Nanobody design against a bacterial cold-shock DNA-binding protein

The target was a bacterial cold-shock DNA-binding protein, with this sequence: MMQGKVKWFNNDKGYGFIEYDKLSDIFVHYSAIIKDGYKTLNEGAIVDFKLIETSKGLQAIDVVEQEMTTIK

The starting binder was a 122-residue nanobody (VHH): QVQLAESGGGLVQAGGSLRLSCAASGRTERLYAAGWFRQAPGKERDFVAGILWRTGNAYYADSVKGRFTITRDNYKNTLYLQMDSLKPEDTAVYYCKGLYVNRSTSSLGEVWGQGTLVTVSS

Computed backbone of the complex, before any changes:
């Protein structure tokens, strides 16, 4: 299980990238997000995920956004 | 599983050039990305340049854009950093870093070389 921070996520296109290391970002498609309702990620959110190798490269799977703490 | 070894450091005058090499060995087919970081005395280790192994897409820190060029040789499994127009501020120990795929854990592992010293005199 890896942890990273959402760099950006485009709701219209249904994909984005996770910051994991200075050497590489990790691609995420909305179908890999484990979330009830509309599958999206908030920019800057911390996510847990696994990797899968595809013909197009590495992708995040089993992506879980960490619950937001109550901050006022 | 992957080992990295840097070479090419040394003493050079400001305005000069050096080429660093980072030879990868072991399970190099697992390499996904690689790059260079540097650490000056008393400072944190800073990103210099990176490259995606499969595509050759390169990325640079702003402080080195236009002066440094990162490349890789897939045949030799070697990463290079061509450093031109060197400045005293470039003095540091330069480290090679690799990211490799760990298929047993569905994750990325990282590996570092031992470093090579670059000294740029004014």
């Amino acid at each position: 299980m890896m942890q990273g921070k959402v760099k950006w996520f485009n709701n219209d296109k249904g994909y984005g990238f996770i910051e994991y290391d200075k050497l590489s970002d990790i691609f995420v498609h909305y179908s890999a997000i484990i979330k009830d309702g509309y599958k999206t990620l908030n920019e800057g959110a911390i996510v847990d995920f696994k990797l899968i190798e595809t013909s197009k490269g590495l992708q995040a799977i089993d992506v879980v956004e960490q619950e937001m703490t109550t901050i006022k | 599983q992957v080992q990295l070894a840097e070479s090419g450091g040394g003493l050079v005058q400001a305005g000069g050039s050096l080429r660093l090499s980072c030879a990868a060995s072991g399970r190099t087919e697992r390499l996904y990305a690689a790059g260079w970081f540097r650490q000056a005395p008393g400072k944190e280790r800073d990103f210099v340049a990176g490259i995606l192994w499969r595509t050759g897409n390169a990325y640079y820190a702003d402080s080195v854009k236009g002066r440094f060029t990162i490349t890789r040789d897939n045949y030799k499994n070697t990463l290079y950093l061509q450093m031109d127009s060197l400045k005293p501020e470039d003095t540091a120990v330069y480290y090679c870093k690799g990211l490799y795929v760990n298929r047993s854990t569905s994750s990325l592992g990282e590996v570092w070389g031992q470093g090579t010293l670059v000294t740029v005199s004014s």

Residues are numbered sequentially along each chain, without an antibody numbering scheme. All structures and outcomes were computed, and nothing about binding was measured.

The site on the target consisted mostly of strand residues, together with the loop residues K22 and L23. In the starting model, the nanobody's framework residues F37 and F47 rested against that loop, while its Y32, in CDR1, lay against target S24 and L58. CDR3 set L108 into a hydrophobic patch formed by target M2, Y20, L51 and L58, and made salt bridges from K97 to target D21 and from R103 to target E53. Each variant was made from the best design so far and compared with it.

1. Y32->D + L108->E, in CDR1 and CDR3, scored far below the starting design. Binder Y32 had hydrogen-bonded to target S24 and covered L58, and binder L108 had occupied the hydrophobic patch. The variant could not be placed reliably, so its new contacts were unknown. Burying carboxylates against nonpolar surface is costly because they must give up their water, which was a plausible explanation, although either substitution could have been responsible.

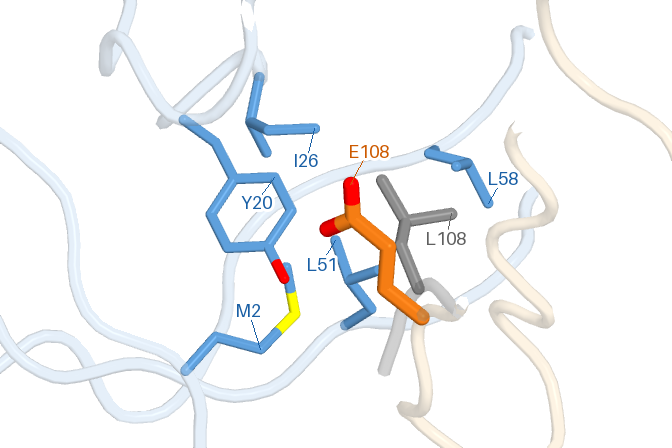
L108->E, with the variant laid onto the earlier pose, showing the old side chain in gray, the new one in orange, and target M2, Y20, I26, L51 and L58 in blue. Dashes in these pictures mark polar contacts in a single prediction; only those that persist from model to model count as bonds in the text.

2. The calculation strongly disfavored G50->E + S106->M. Binder G50, in CDR2, had only grazed target L23, while binder S106, in CDR3, had shared a main-chain hydrogen bond with target L51. No dependable model of the new complex emerged. A backbone bond does not require any particular side chain, whereas a glycine often sits where little else fits, so the glutamate was the likelier suspect.

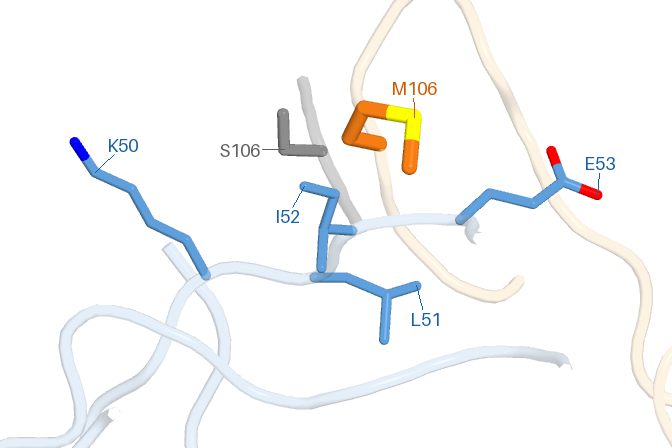
S106->M beside target K50, L51, I52 and E53.

3. Y32->L + L99->F + S107->L + E110->D also fell far below the starting design. Besides removing the tyrosine's ring and hydroxyl, this variant altered CDR3, where L99 had touched target D21 and L23, S107 had touched target M2, and E110 had sat near the like charge of target D21. The resulting pose was too uncertain to read, and the loss could not be assigned to any one substitution.

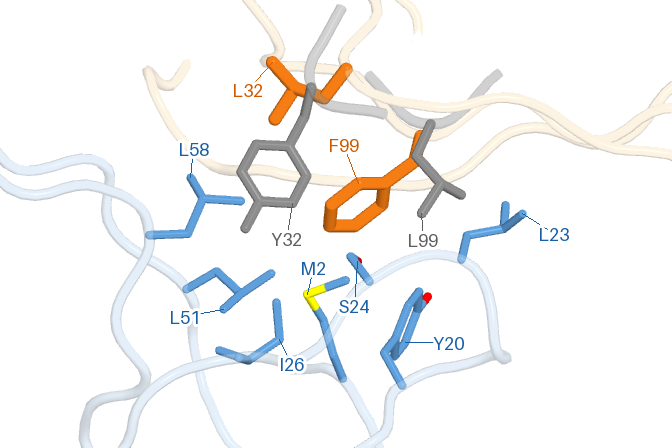
L99->F and Y32->L, with target residues including Y20, L23, S24 and L58.

4. L52->N + L99->V + S107->T + E110->D scored above the starting design, and all four substitutions were carried forward. The smaller V99 kept its contact with target L23 but exchanged D21 for Y20, a more natural partner for a nonpolar side chain. Binder D110 remained near target D21, yet now also lay against target Y20 and hydrogen-bonded to it. Binder T107 met target M2 as the serine had, and N52, in CDR2, gave up the leucine's faint contact with target L23 and S24. Elsewhere, binder S106 lost its backbone bond to target L51, and binder L108 lost touch with target L58. The new engagement of target Y20 may have outweighed those losses, but no substitution was tested alone.

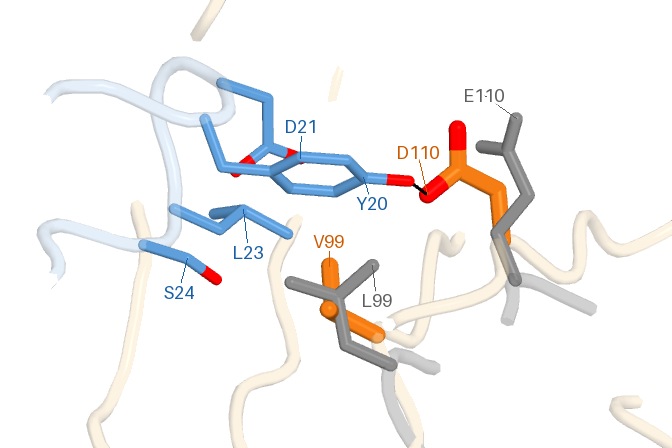
L99->V and E110->D near target Y20, D21, L23 and S24.

5. A33->R, a single substitution in CDR1, was strongly favored by the calculation and was kept. The alanine had reached only target L23. The arginine lay against both L23 and S24, and the neighboring binder residue Y32 gained a contact with target I26. No salt bridge appeared for R33, so the benefit probably came from its long side chain covering more surface and perhaps helping CDR1 settle. Arginine can serve as a packing residue as well as a charge.

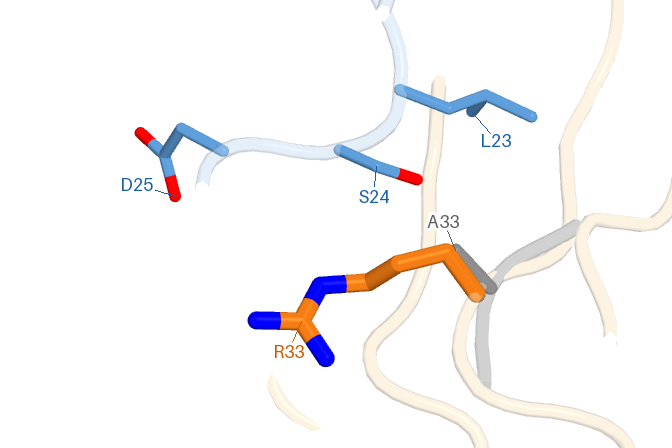
A33->R beside target L23, S24 and D25.

6. V101->I, in CDR3, scored about level with the best design so far, and valine was retained. V101 had rested against target L58, and the isoleucine kept that contact while also reaching target E53. There was apparently room for another carbon, but bringing it up to a charged side chain offered no clear advantage.

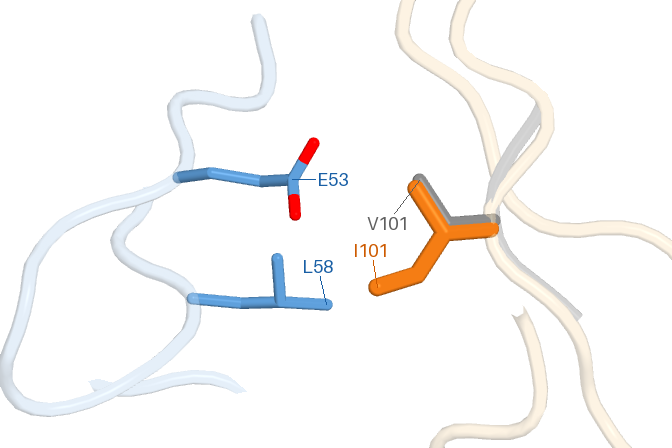
V101->I with target E53 and L58.

7. A34->Y + T107->Y scored far below the best design so far. At binder position 34, in CDR1, tyrosine brushed target L23 as lightly as alanine had. Binder Y107 kept the threonine's contact with target M2 and also lay against M1, hydrogen-bonding to its backbone. These contacts did not explain the drop. A bulky residue at position 34 might have strained the nanobody itself, but that remained a guess.

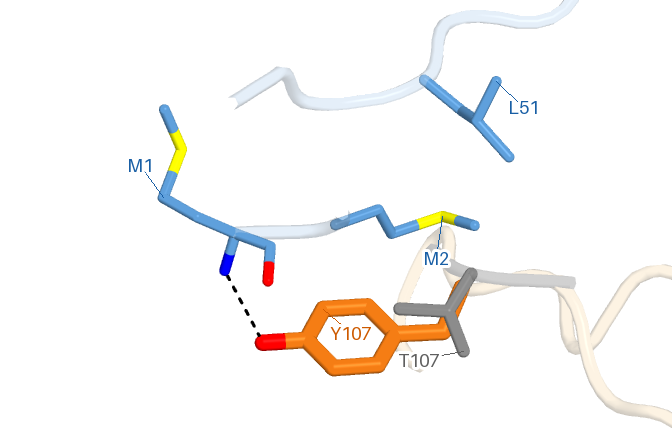
T107->Y near target M1, M2 and L51.

8. K97->Y, at the base of CDR3, was heavily disfavored. The lysine had formed a salt bridge with target D21 while lying alongside L23. The tyrosine touched both residues and hydrogen-bonded to D21, but carried no charge. In addition, binder V99 lost target L23, and binder D110 lost its hydrogen bond and packing with target Y20. The lysine probably did double duty, pairing with target D21 and easing the repulsion between that residue and binder D110. A neutral ring could not supply that charge and may also have crowded its neighbors.

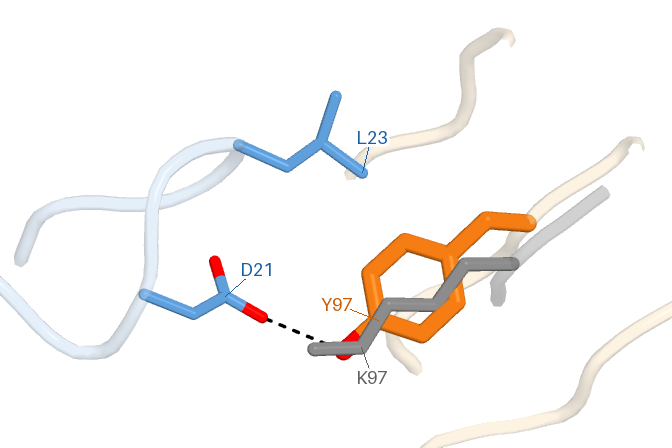
K97->Y with target D21 and L23.

9. V99->L + D110->E, which restored two starting residues, came out far below the best design so far. Binder L99 returned from target Y20 to D21 while keeping L23. Binder E110 lost the aspartate's interactions with target Y20 but stayed close to the like charge of D21. The effects spread to binder Y32, which lost its packing with target S24 and I26 and its bond to the D25 backbone, and hydrogen-bonded to S24 instead. New contacts from binder V101 to target E53 and from binder S106 to target K50 did not compensate. This supported the value of V99 and D110 as a pair, probably through target Y20, without separating their contributions.

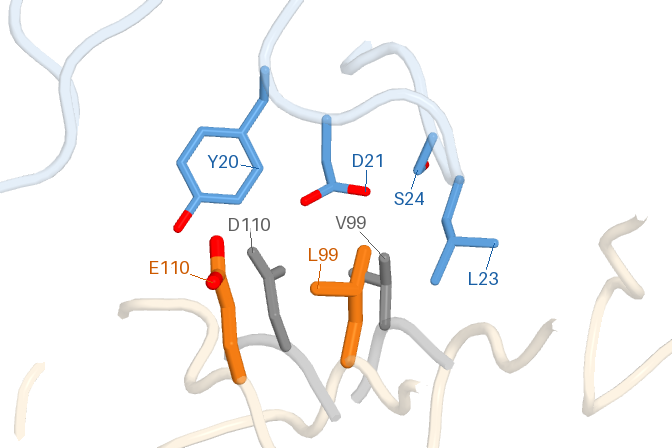
V99->L and D110->E near target Y20, D21, L23 and S24.

10. The CDR1 pair Y32->I + G35->F was strongly disfavored by the calculation. Binder Y32 had spanned target S24, I26 and L58 and bonded to the D25 backbone, while binder G35 had sat just within reach of target L23. The variant had no reliable docking geometry. Isoleucine may have been a poor replacement for a flat ring, or phenylalanine may have taken space that target L23 needed.

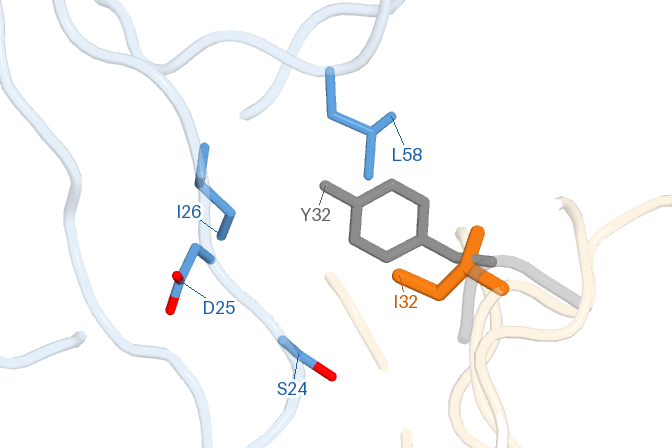
Y32->I beside target S24, D25, I26 and L58.

11. N57->S, in CDR2, left the standing of the design essentially unchanged and was not adopted. Neither the asparagine nor the serine made a persistent contact with the target. The result was consistent with a mild exchange between polar residues outside the interface.

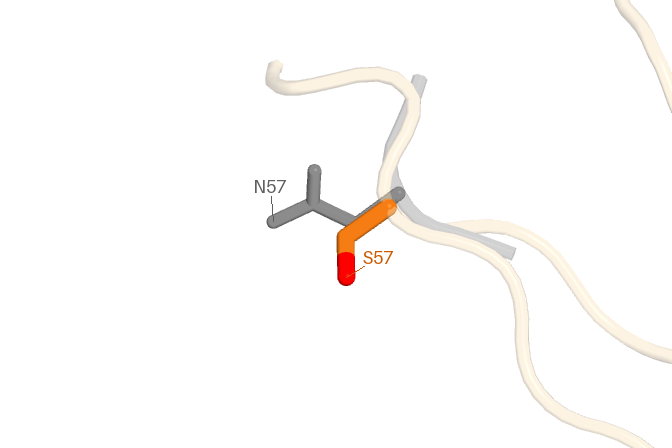
N57->S, with no target residue close enough to be drawn.

12. Y32->F scored about the same as the best design so far, so tyrosine stayed. Phenylalanine preserved the contacts with target S24, I26 and L58 but, lacking a hydroxyl, lost the hydrogen bond to the D25 backbone. This clean comparison suggested that the bond contributed little, as can happen when water would serve the same groups equally well. It also pointed to the ring as the useful part, although the aspartate, leucine and isoleucine tried here had all come with other substitutions.

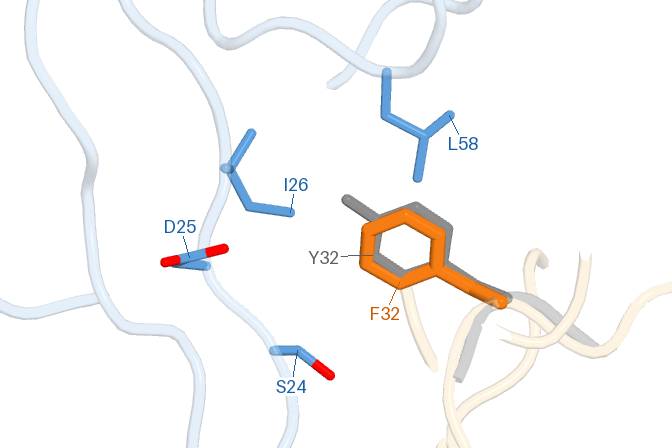
Y32->F beside target S24, D25, I26 and L58.

13. With R33->M + L108->R, the variant dropped far below the best design so far. Binder R33 had covered target L23 and S24, and binder L108 had nestled among target M2, Y20 and L51. The prediction gave no trustworthy arrangement for their replacements. A positive charge was probably as poorly suited to the hydrophobic patch as a negative one, but the variant also discarded an arginine already shown to be valuable in the calculation.

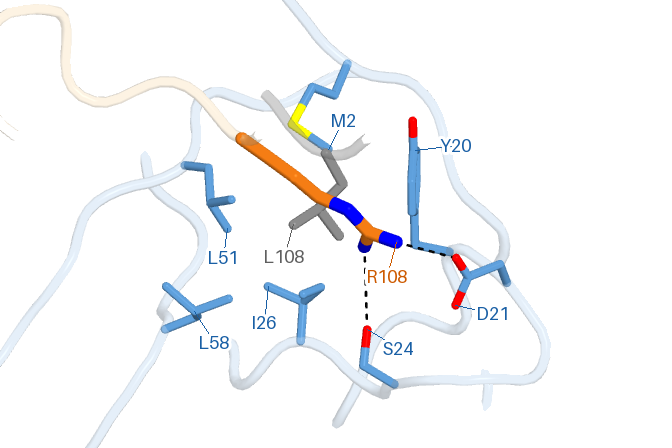
L108->R among target residues including M2, Y20, L51 and L58.

14. N102->D + S106->M, both in CDR3, scored above the best design so far and were carried forward. Binder position 102 had no lasting target contact before or after. Binder S106 had by now only skimmed target M2 and L51, whereas methionine lay against target L51 and I52. A flexible nonpolar chain suited those hydrophobic strand residues and was the visible explanation, though an indirect effect of D102 could not be excluded. The same methionine had been present in variant 2, which showed how a companion substitution or a different background can change the verdict.

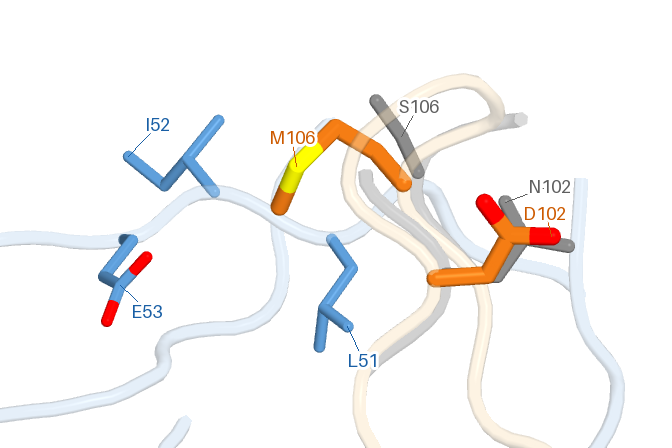
S106->M and N102->D, with target L51, I52 and E53.

15. G50->Y + L108->I was disfavored by a wide margin. The glycine had been at the edge of target L23, and the leucine had contacted target M2, Y20 and L51. The new complex could not be modelled with confidence. Isoleucine preserved hydrophobicity but branches closer to the backbone, so it may have fitted the patch less well. Alternatively, a large ring at binder position 50 may have obstructed the target loop.

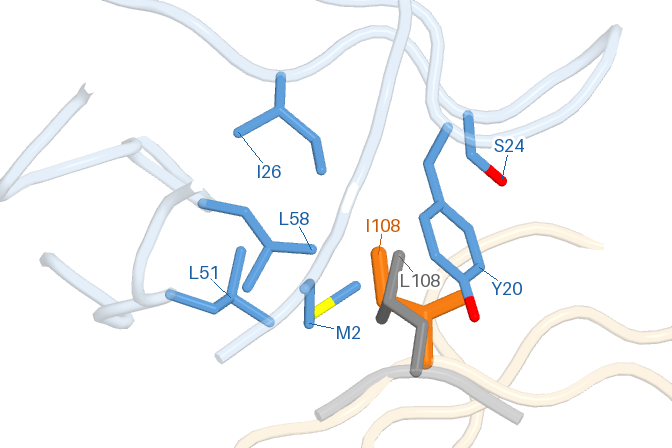
L108->I among target residues including M2, Y20, L51 and L58.

16. G50->R + R103->M scored far below the best design so far. Unlike glycine, binder R50 pressed against target L23 and hydrogen-bonded to the K22 backbone, but it also approached the like charge of target K7. Binder Y59, in CDR2, lost both its packing with target L23 and its hydrogen bond to that residue's backbone. In CDR3, M103 made no stable contact where arginine had formed a salt bridge with target E53, although binder R54 now paired with that glutamate. Repulsion, displacement of Y59 and removal of R103 could each have contributed.

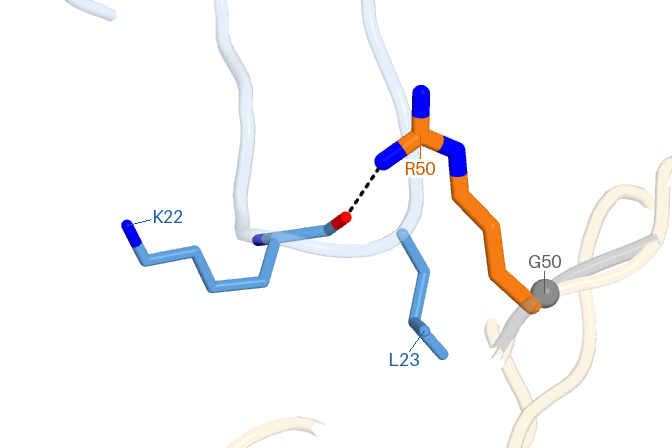
G50->R beside target K22 and L23.

17. The calculation placed Y32->F + M106->V + T107->N + D110->V far below the best design so far. Binder F32 lost the bond to the target D25 backbone but kept S24 and L58 and added I26, and binder N107 still met target M2. The shorter V106 held target L51 but no longer reached I52. Binder V110 removed the like charge near target D21, yet lost the hydrogen bond to Y20 and scarcely reached its ring. Since Y32->F alone had been neutral earlier, the losses at positions 106 and 110 were the more plausible causes.

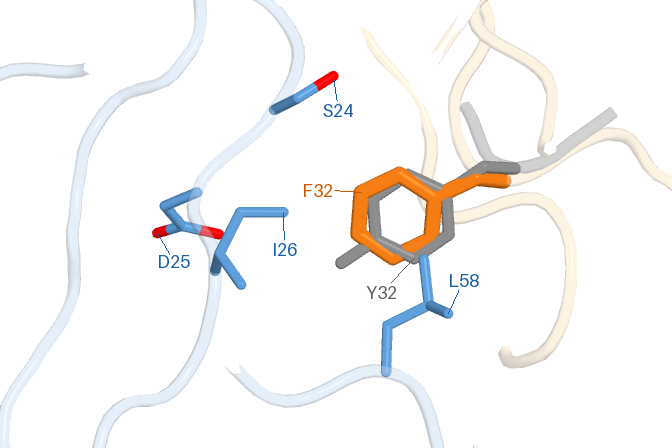
Y32->F with target S24, D25, I26 and L58.

Variant 14 was the best design overall. It carried A33->R + L52->N + L99->V + N102->D + S106->M + S107->T + E110->D, scored far above the starting design, and had a confidently predicted interface.

Its sequence was: QVQLAESGGGLVQAGGSLRLSCAASGRTERLYRAGWFRQAPGKERDFVAGINWRTGNAYYADSVKGRFTITRDNYKNTLYLQMDSLKPEDTAVYYCKGVYVDRSTMTLGDVWGQGTLVTVSS

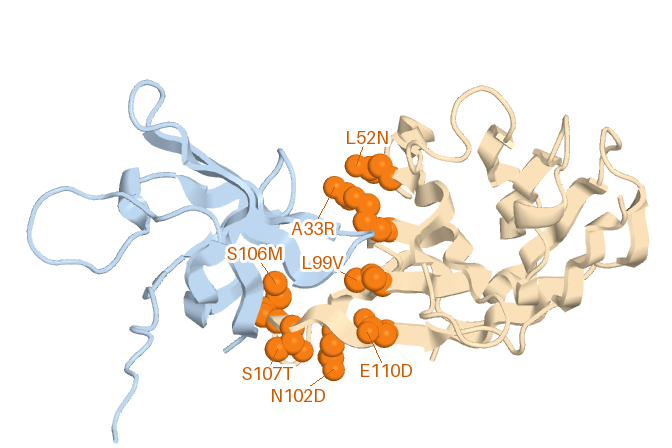
The whole final complex, with the target in pale blue, the binder in pale orange, and side chains that differ from the start as orange spheres.

Against this target, the predictions favored a binder that surrounded the loop residue L23 and extended over the neighboring strands. Binder R33, F37, F47, Y59, K97 and V99 all met that leucine. Single substitutions gave the firmest evidence, favoring a long arginine over alanine at position 33 and a lysine, paired with target D21, over tyrosine at 97. A compact valine at 99 and a short hydrogen-bonding aspartate at 110 were favored together beside target Y20, despite the nearby negative charge.

Along the strands, the predictions favored an aromatic ring at binder position 32, with its hydroxyl optional, leucine at 108 against target M2, Y20 and L51, and methionine at 106 against target L51 and I52. Either valine or isoleucine served at binder position 101, while T107 touched target M2 and R103 paired with target E53. Several of these preferences rested on combined substitutions and were correspondingly less certain.

Variants were disfavored when they put a charge or even isoleucine at binder position 108, removed the ring at 32, or enlarged the small residues A34, G35 and G50 near target L23, though each such change came with others. Added contacts alone were a poor guide, and the predictions favored extending the interface while preserving the interactions around target Y20, D21 and L23.